Target, a serine acetyltransferase from Nocardioidaceae: MVTPSSDAPSFRDLVFSDYARYRPGARQGWLHVLLRVPSVPGLLASLLLRSQQCLFRSGHVTAAHSLRTLGNVLVGADFGAGMQVGRGFMLAHPVGVTIGFGLVIGDDVTFAGGVTCAARHYDARPGREQEFATIGDGVLIGANAVLVGGVTIGRNAVVGANSVVLSDVPEDAVVMGSPARRVGTREDAS

Starting antibody Fv: VH: QVQLVQSGAEVKKPGASVKVSCKASGYGATKHPLSWVRQAPGQGLEWMGWIIIKLGRPSYNQKLQGRVTMTTDTSTSTAYMELRSLRSDDTAVYYCARGRTPNSLEFVYWGQGTLVTVSS VL: DIVMTQSPDSLAVSLGERATINCKSSQSLFISDINQNLLTWYQQKPGQPPKLLIYWASYRASGVPDRFSGSGSGTDFTLTISSLQAEDVAVYYCQSSLFFTATFGQGTKLEIK

A model of the two together, with the target as the first chain:
């Protein structure tokens, strides 16, 4: 029997890692986070996500679902159960974002508004499996992009706004369109 | 079809480390989570964590207290599990296993297993 | 922190009779997002890796005989072998995949009476 906790990031570690994305270089602390929540909708969304997941993992399912509904009302985002979201998750615009069951999201990922991670099939059954995306570290997902099914988005890739991703995206690739196709390579300034 | 082939049995002394390999073949082998599961003699199954070969991103069972490192070599479609500071209770058969679908831990595909014996 | 508890620890059943193995989880394995229970059953024979029998509590894996069936929901699950065959002698494990982690029950040894 496995008990995940000794090397896993704590609730505090996750929240502070998210905060650093919204306020790079800012001093860390609960007071600093709480003062910014009312004026930074993405930070509120991140806090709701982390709180919801913490409650779910602790077995407080009704409370977790209540926070899910509150998130729908307060920030316009839907955060499902059973997902894994790495450190430093940034919701640049939380409205319309759907993050649900089965998603694996790496560290330092950014979603713009309206991003949808959709299953290929709505009703899970043999032969019509619900598969969800796996998103590598440092990925940027542009506004209203849709990731369909079990696609893998490689480290540091960029998905352009309004793109529909139906196949895997290589690391460092920039993809755009419906269906999304590679249009370039993401380059970091050294 | 999908196949998982592991490195051979190893005998180690307490305090040493061991690195077990798992070569994945078949369509999609590098993009689905690949788990490591161990079984001490006469005991049940213990999940150690998973890694996605294509992304090189591990997720560990925290019970192992940072003694495990999972890495990959995408060019050879191979995953590695290294367990450090071996103790006698680490004697087990170590399996790699892959889920039925992407993002699933319903292990349909299993390696043949690698016996690691830790004895003084 | 999922705990998976199987009962009984061992079971002896006559050939052709029904065998029943129970599995209880410390919290519900039902996920409304996909309307399924994340409970898997495995069979393991000596010297072999486990073989997947049932996924999502009740769906038989490819190549698994019809005599194997799974049932249950939430926290209580059952594996049933309707007519025991000699080749069914093995250890049976249930497994949760909740939180995208794998947690196994302690196993149930099934023998021929």
């Amino acid at each position: 029997m496995v008990t995940p906790s000794s090397d896993a990031p704590s609730f505090r570690d996750l929240v502070f890692s998210d905060y650093a994305r919204y306020r790079p270089g800012a001093r860390q602390g609960w007071l600093h986070v709480l003062l910014r929540v009312p004026s930074v909708p993405g930070l509120l969304a991140s806090l709701l996500l982390r709180s919801q997941q913490c409650l779910f993992r602790s077995g407080h399912v009704t409370a977790a679902h209540s926070l899910r509904t509150l998130g729908n009302v307060l920030v316009g985002a839907d955060f499902g159960a059973g997902m894994q979201v790495g450190r430093g998750f940034m919701l640049a615009h939380p409205v319309g974002v759907t993050i649900g069951f089965g998603l694996v999201i790496g560290d330092d990922v950014t979603f713009a508004g309206g991003v949808t991670c959709a299953a290929r099939h709505y009703d899970a059954r043999p032969g019509r499996e619900q598969e969800f995306a796996t998103i590598g570290d440092g990925v940027l997902i542009g506004a209203n992009a849709v990731l369909v099914g079990g696609v893998t988005i490689g480290r540091n890739a960029v998905v352009g706004a309004n793109s529909v991703v139906l196949s895997d995206v290589p690391e460092d690739a920039v993809v755009m369109g419906s269906p999304a196709r590679r249009v370039g390579t993401r380059e970091d300034a050294s | 079809q999908v196949q998982l082939v592991q490195s051979g049995a190893e005998v180690k002394k307490p305090g040493a480390s061991v690195k077990v390999s798992c070569k994945a073949s078949g369509y999609g082998a590098t993009k689905h989570p690949l788990s490591w599961v161990r079984q001490a003699p006469g005991q049940g199954l213990e999940w150690m964590g998973w890694i996605i070969i294509k992304l090189g991103r591990p997720s560990y069972n925290q019970k192992l207290q940072g003694r495990v490192t999972m890495t990959t070599d995408t060019s050879t479609s191979t995953a590695y599990m290294e367990l450090r500071s071996l103790r006698s209770d680490d004697t087990a058969v170590y399996y790699c296993a892959r889920g039925r679908t992407p993002n699933s831990l319903e292990f349909v595909y299993w390696g043949q297993g690698t016996l690691v014996t830790v004895s003084s | 922190d999922i705990v998976m508890t199987q009962s009984p620890d061992s079971l002896a059943v006559s050939l052709g009779e029904r065998a029943t193995i129970n599995c209880k989880s410390s919290q519900s394995l039902f996920i409304s997002d996909i309307n399924q229970n994340l409970l898997t059953w495995y069979q393991q024979k000596p010297g072999q890796p486990p073989k997947l029998l049932i996924y999502w509590a009740s769906y038989r894996a490819s190549g698994v005989p019809d005599r194997f069936s799974g049932s249950g929901s939430g926290t209580d699950f059952t594996l049933t072998i309707s007519s025991l065959q000699a080749e069914d002698v093995a250890v049976y494990y249930c497994q949760s995949s909740l939180f995208f982690t794998a947690t196994f029950g302690q196993g149930t040894k099934l023998e021929i009476k």

The site consists mostly of target loops. The heavy chain meets an acidic region that includes target Asp107, Glu129, Asp137 and Asp168, while the light chain covers target Phe101 and the helical residues Phe56, Arg57 and Arg68. Numbering is sequential along each chain. All structures and binding effects are computed, and none of these antibodies has been made or assayed. Each variant is built on and compared with the current lead, initially the starting Fv.

Variant 1, heavy Arg100→Lys/Glu106→Arg, is predicted to be advantageous and becomes the current lead. Within CDR-H3, the salt bridge to target Glu129 passes from position 100 to position 106, which previously had no stable contact. Light Trp56 also settles against target Glu129. Removing an acid near this glutamate may relieve repulsion, although neither mutation is assessed alone.

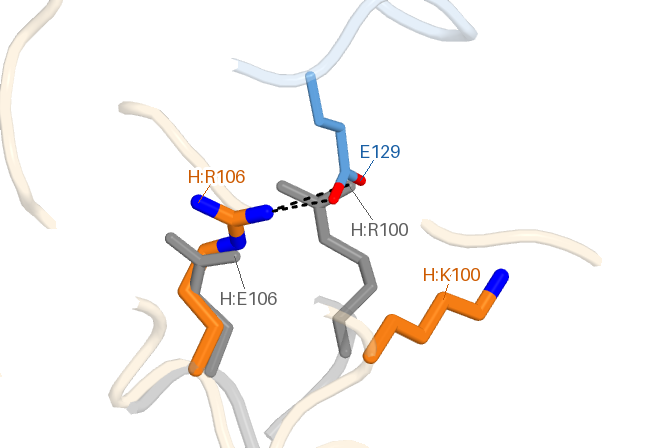
Heavy Arg100→Lys/Glu106→Arg near target Glu129, with old side chains in gray, new ones in orange and target residues in blue. Throughout, dashed lines are the polar contacts of just the one model drawn; the text follows the consensus of the predictions, so the two can differ.

Variant 2, heavy Thr30→Glu/light Ile34→Val, is predicted to be tolerated, without improving on the current lead. Heavy position 30 in CDR-H1 makes no lasting target contact with either side chain. In CDR-L1, valine touches target Phe101 and Gln130 as isoleucine does, suggesting that a slightly smaller aliphatic group suffices.

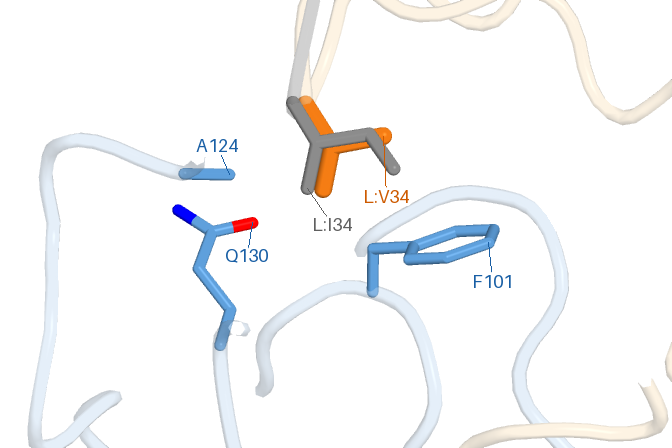
Light Ile34→Val with target Phe101, Ala124 and Gln130.

With light Asp33→Gln/Ile34→Tyr, variant 3 is expected to be a much weaker binder. Light Gln33 rests against target Arg68 but lacks the aspartate's salt bridge to it and its contact with target Phe101. Light Tyr34 extends to target Tyr122 and Phe132, while light Gln36 and Trp56 lose target Ala124. The missing charge, the added bulk or both could be responsible.

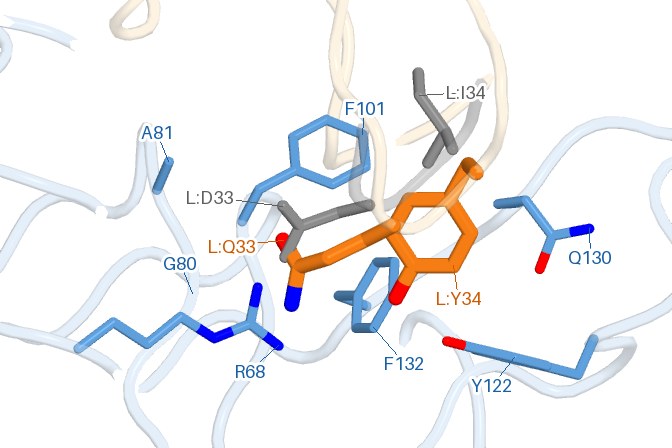
Light Asp33→Gln/Ile34→Tyr with target Arg68, Phe101, Tyr122, Gln130 and Phe132.

Variant 4, heavy Pro33→Leu/light Gln36→Arg, is expected to be a much stronger binder and becomes the current lead. The mutated residues' own contacts do not explain this. Heavy position 33 in CDR-H1 has no steady target contact before or after, and light position 36 in CDR-L1 loses its hydrogen bond to the target Ala124 backbone. The benefit may be indirect, since heavy Trp50 gains contact with target Gln84, and heavy Asn103 reaches target Val104 and hydrogen-bonds to the Ala133 backbone.

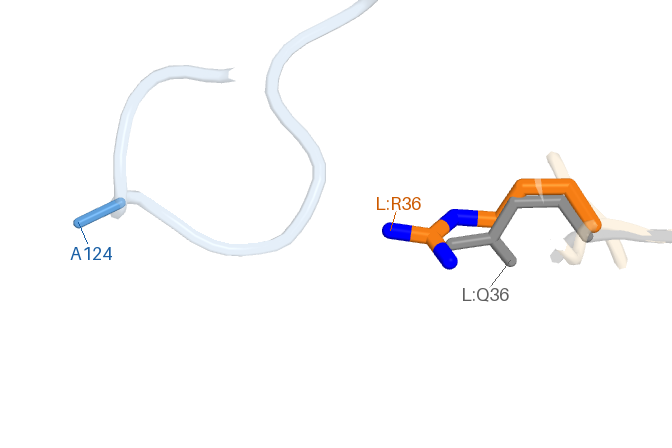
Light Gln36→Arg near target Ala124.

In variant 5, heavy Lys31→Arg/light Phe100→Trp is predicted to be damaging. Heavy Arg31 in CDR-H1 keeps the salt bridge to target Asp168 but loses the lysine's hydrogen bond to the Gly150 backbone. In CDR-L3, tryptophan retains the phenylalanine's contacts with target Met83, Gln84, Gly102 and Val104 and adds a hydrogen bond to the Gly82 backbone. Either larger side chain may fit less well.

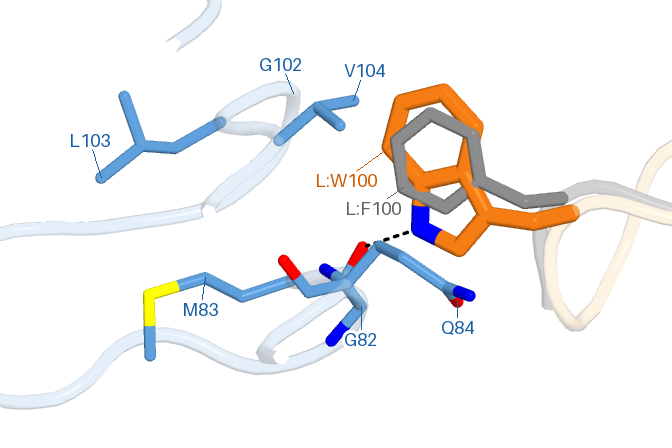
Light Phe100→Trp with target Gly82, Met83, Gln84, Gly102 and Val104.

Variant 6 carries light Leu38→Arg/Phe100→Tyr and is expected to bind far more weakly. Light Arg38 in CDR-L1 still touches target Phe101, but brings a charge to a hydrophobic contact. Light Tyr100 adds contact with target Leu103 and a hydrogen bond to the Gly102 backbone, while light Ile31 and Leu98 lose target Phe56. Added polarity may be unsettling the packing here.

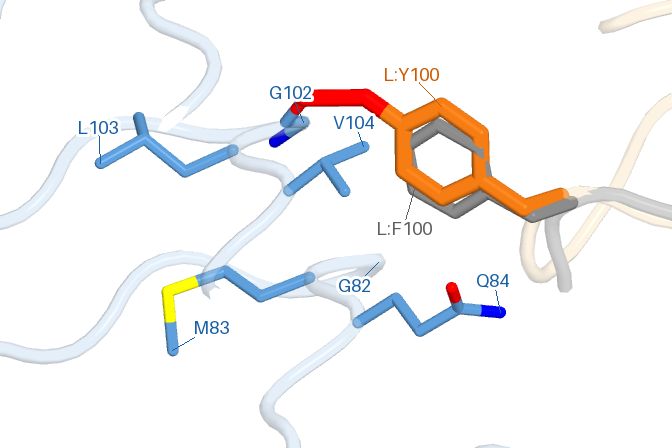
Light Phe100→Tyr with target Met83, Gln84, Gly102, Leu103 and Val104.

Light Asp33→Asn/Phe99→Leu makes variant 7 a weaker predicted binder. Light Asn33 stays against target Phe101 but loses the salt bridge to Arg68 and the hydrogen bond to the Ala81 backbone. Leucine in CDR-L3 preserves the phenylalanine's contacts with target Phe56 and Arg57, making the lost charge the likelier cause.

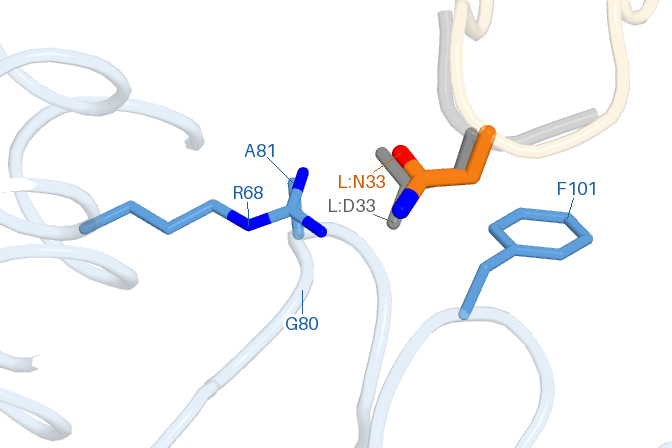
Light Asp33→Asn with target Arg68, Ala81 and Phe101.

For variant 8, heavy Lys100→Arg/light Phe99→Asp is predicted to be neutral, and the current lead stands. Heavy Arg100 forms a salt bridge with target Glu129, which the lysine only grazes. Light Asp99 gives up target Phe56 but pairs with the charge of target Arg57. These gains may offset the lost packing and a lost hydrogen bond from heavy Thr101 to target Glu129.

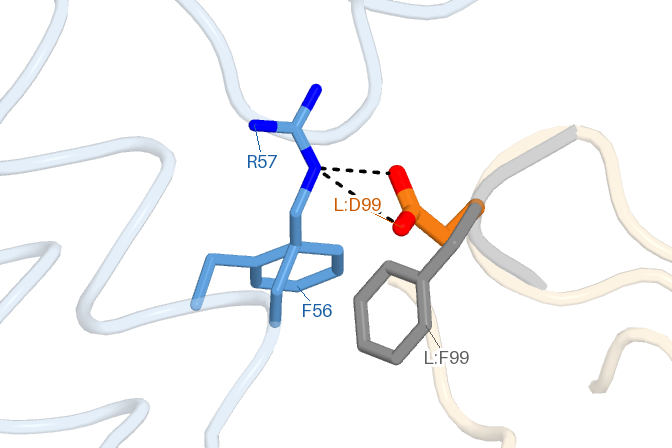
Light Phe99→Asp with target Phe56 and Arg57.

Variant 9, heavy Ser59→Arg/Pro102→Asp, is predicted to be strongly damaging. In CDR-H2, arginine hydrogen-bonds to target Gln84, which the serine scarcely reaches, but places its positive charge near target Arg57. In CDR-H3, aspartate loses the proline's packing against target Glu131 and only brushes Phe132. Both mutations plausibly introduce repulsion, since the aspartate also enters an acidic neighborhood.

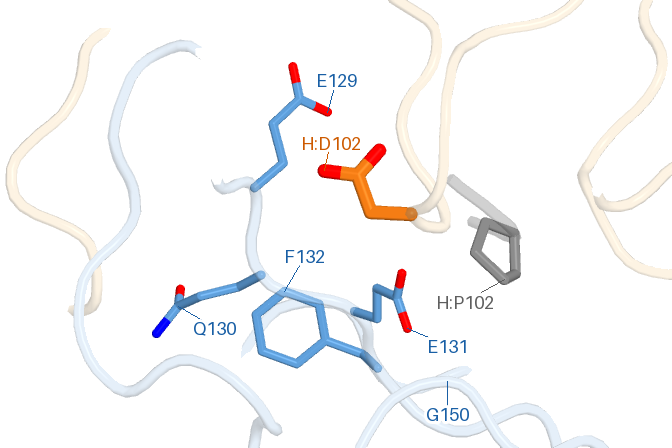
Heavy Pro102→Asp with target Glu129, Glu131 and Phe132.

Variant 10, heavy Arg106→Ile/light Tyr55→Arg, is expected to bind about as well as the current lead, which is retained. Isoleucine forfeits the salt bridge to target Glu129, but heavy Ser104 gains a hydrogen bond to that residue, perhaps compensating. At light framework position 55, arginine keeps the tyrosine's hydrogen bond to the target Gly127 backbone without its packing.

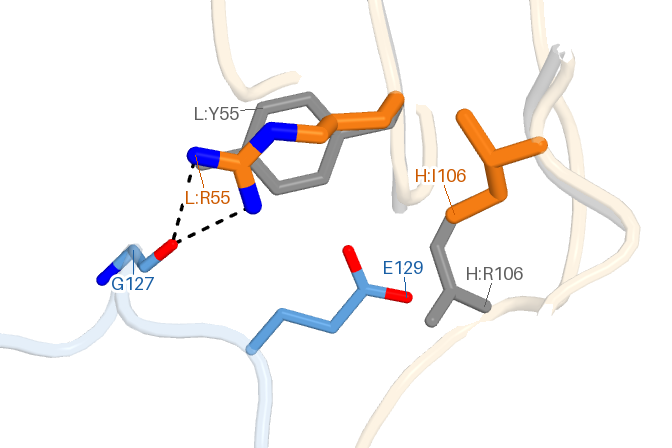
Light Tyr55→Arg/heavy Arg106→Ile with target Gly127 and Glu129.

Heavy Trp50→Leu/light Ile34→Tyr, in variant 11, is predicted to be highly damaging. The smaller leucine in CDR-H2 no longer reaches target Gln84. Light Tyr34 spreads beyond target Phe101 to Gln130 and Phe132, while light Asp33 loses its hydrogen bond to the target Ala81 backbone. The parallel with variant 3 suggests that tyrosine crowds this loop, though the tryptophan's loss may also count.

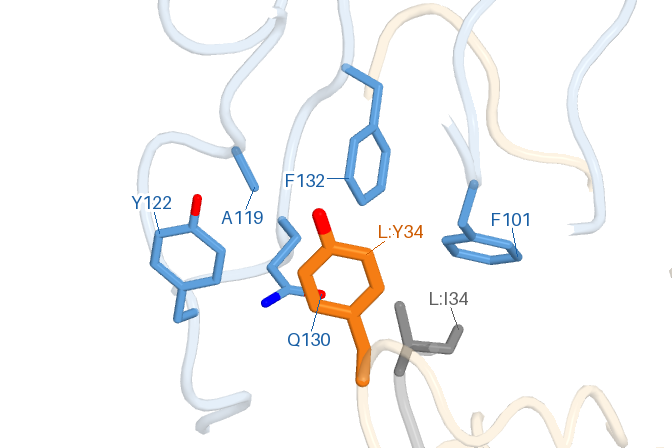
Light Ile34→Tyr with target Phe101, Gln130 and Phe132.

Variant 12, heavy Lys31→Tyr/light Phe100→Pro, is expected to be a far weaker binder. Heavy Tyr31 loses the lysine's bonds to target Gly150 and Asp168, and light Pro100 only skims target Met83 and Gln84. The antibody shifts on the target, with heavy Lys54 parting from target Asp168 and heavy Leu55 from target Gly136 and Thr152. The two mutations probably remove anchors from separate parts of the site.

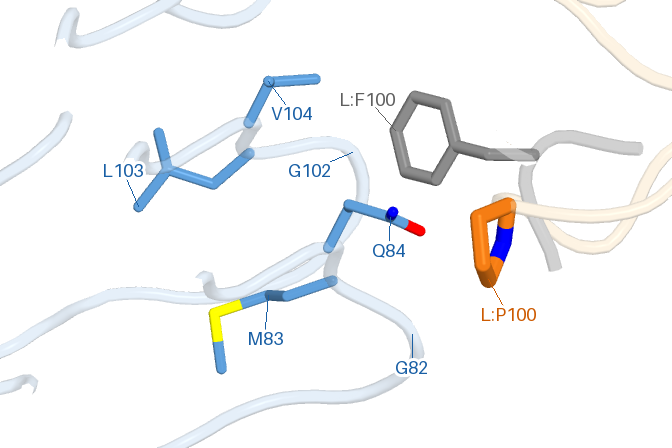
Light Phe100→Pro with target Met83, Gln84, Gly102 and Val104.

In variant 13, heavy Thr101→His/light Asp33→Val is predicted to be severely damaging. Histidine in CDR-H3 hydrogen-bonds to target Glu131 in place of Glu129. Light Val33 keeps contact with target Phe101, but its nonpolar side chain cannot pair with Arg68, and the hydrogen bond to the target Ala81 backbone disappears. This fits a need for the aspartate, although the histidine may contribute.

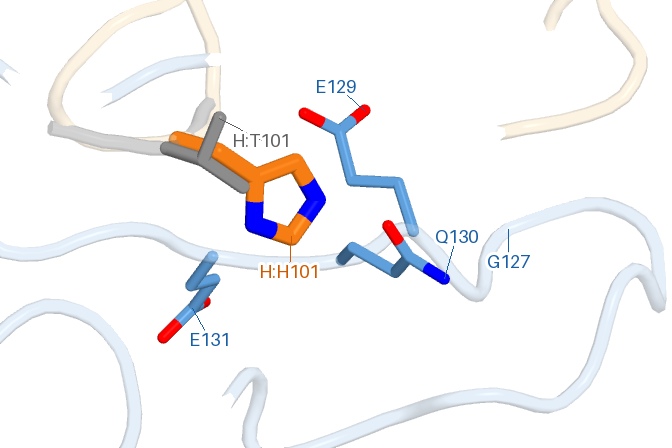
Heavy Thr101→His with target Glu129 and Glu131.

Variant 14, heavy Arg106→Ser/light Arg36→Gln, is predicted to be tolerated and leaves the current lead in place. The salt bridge to target Glu129 is lost, and heavy Ser104 again supplies a hydrogen bond. Light position 36 has no stable target contact with either side chain. This hints that heavy Leu33 underlies the gain in variant 4, though that mutation is not isolated.

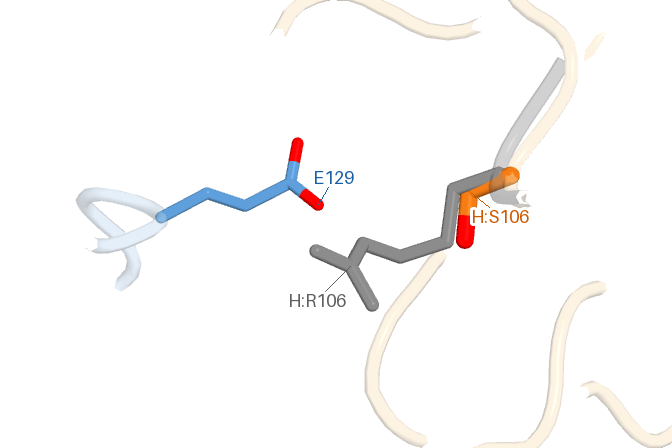
Heavy Arg106→Ser near target Glu129.

With heavy Arg57→Lys/light Phe99→Met, variant 15 is expected to bind comparably and does not displace the current lead. Lysine in CDR-H2 loses contact with target Gly106 but maintains the salt bridges to Asp107 and Asp137, suggesting that either base will serve. Methionine takes over the phenylalanine's contacts with target Phe56 and Arg57.

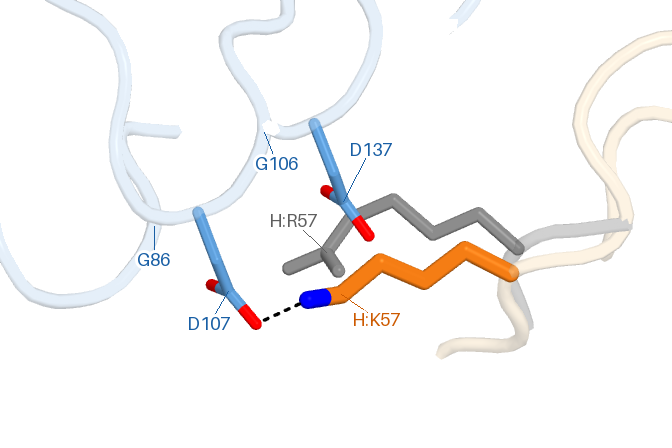
Heavy Arg57→Lys with target Gly106, Asp107 and Asp137.

The best design overall is variant 4, which carries heavy Pro33→Leu/Arg100→Lys/Glu106→Arg and light Gln36→Arg. It is expected to be a much stronger binder than the starting Fv, and its interface is modelled with confidence.

Final sequence: VH: QVQLVQSGAEVKKPGASVKVSCKASGYGATKHLLSWVRQAPGQGLEWMGWIIIKLGRPSYNQKLQGRVTMTTDTSTSTAYMELRSLRSDDTAVYYCARGKTPNSLRFVYWGQGTLVTVSS VL: DIVMTQSPDSLAVSLGERATINCKSSQSLFISDINRNLLTWYQQKPGQPPKLLIYWASYRASGVPDRFSGSGSGTDFTLTISSLQAEDVAVYYCQSSLFFTATFGQGTKLEIK

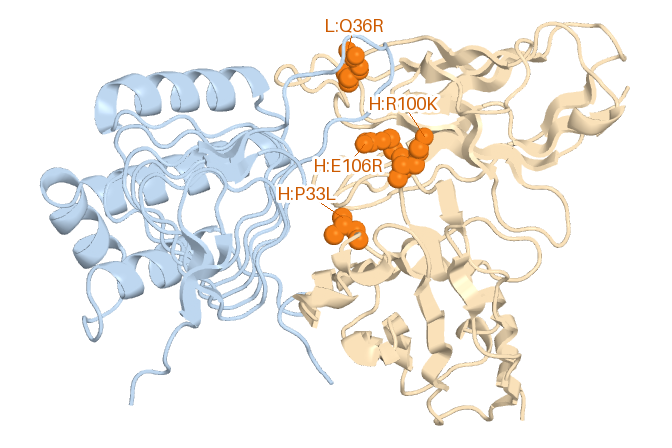
The final complex, with the target in pale blue, the antibody in pale orange and side chains that differ from the start as orange spheres.

Because all mutations come in pairs, the preferences at individual positions are inferences. On the heavy chain, the predictions favor bases facing the target's acids: Lys31 and Lys54 at target Asp168, and arginine or lysine at position 57 beside target Asp107 and Asp137. Near target Glu129, heavy position 106 accepts arginine, isoleucine or serine, so avoiding an acid may matter more than forming a salt bridge. The favored design also keeps heavy Trp50 against target Gln84, Thr101 and Pro102 along target Glu129 and Glu131, and Asn103 hydrogen-bonded to the target backbone, with heavy Leu33 as a possible indirect aid.

On the light chain, the predictions favor Asp33 opposite target Arg68, aliphatic side chains at positions 34 and 38 against target Phe101, and Phe100 among target Met83, Gln84, Gly102 and Val104. Light position 99 is more permissive, accepting methionine or aspartate. They disfavor variants that neutralize light Asp33, put tyrosine at light position 34, replace light Phe100, or introduce charges beside like charges or hydrophobic contacts, even when those variants gain new contacts.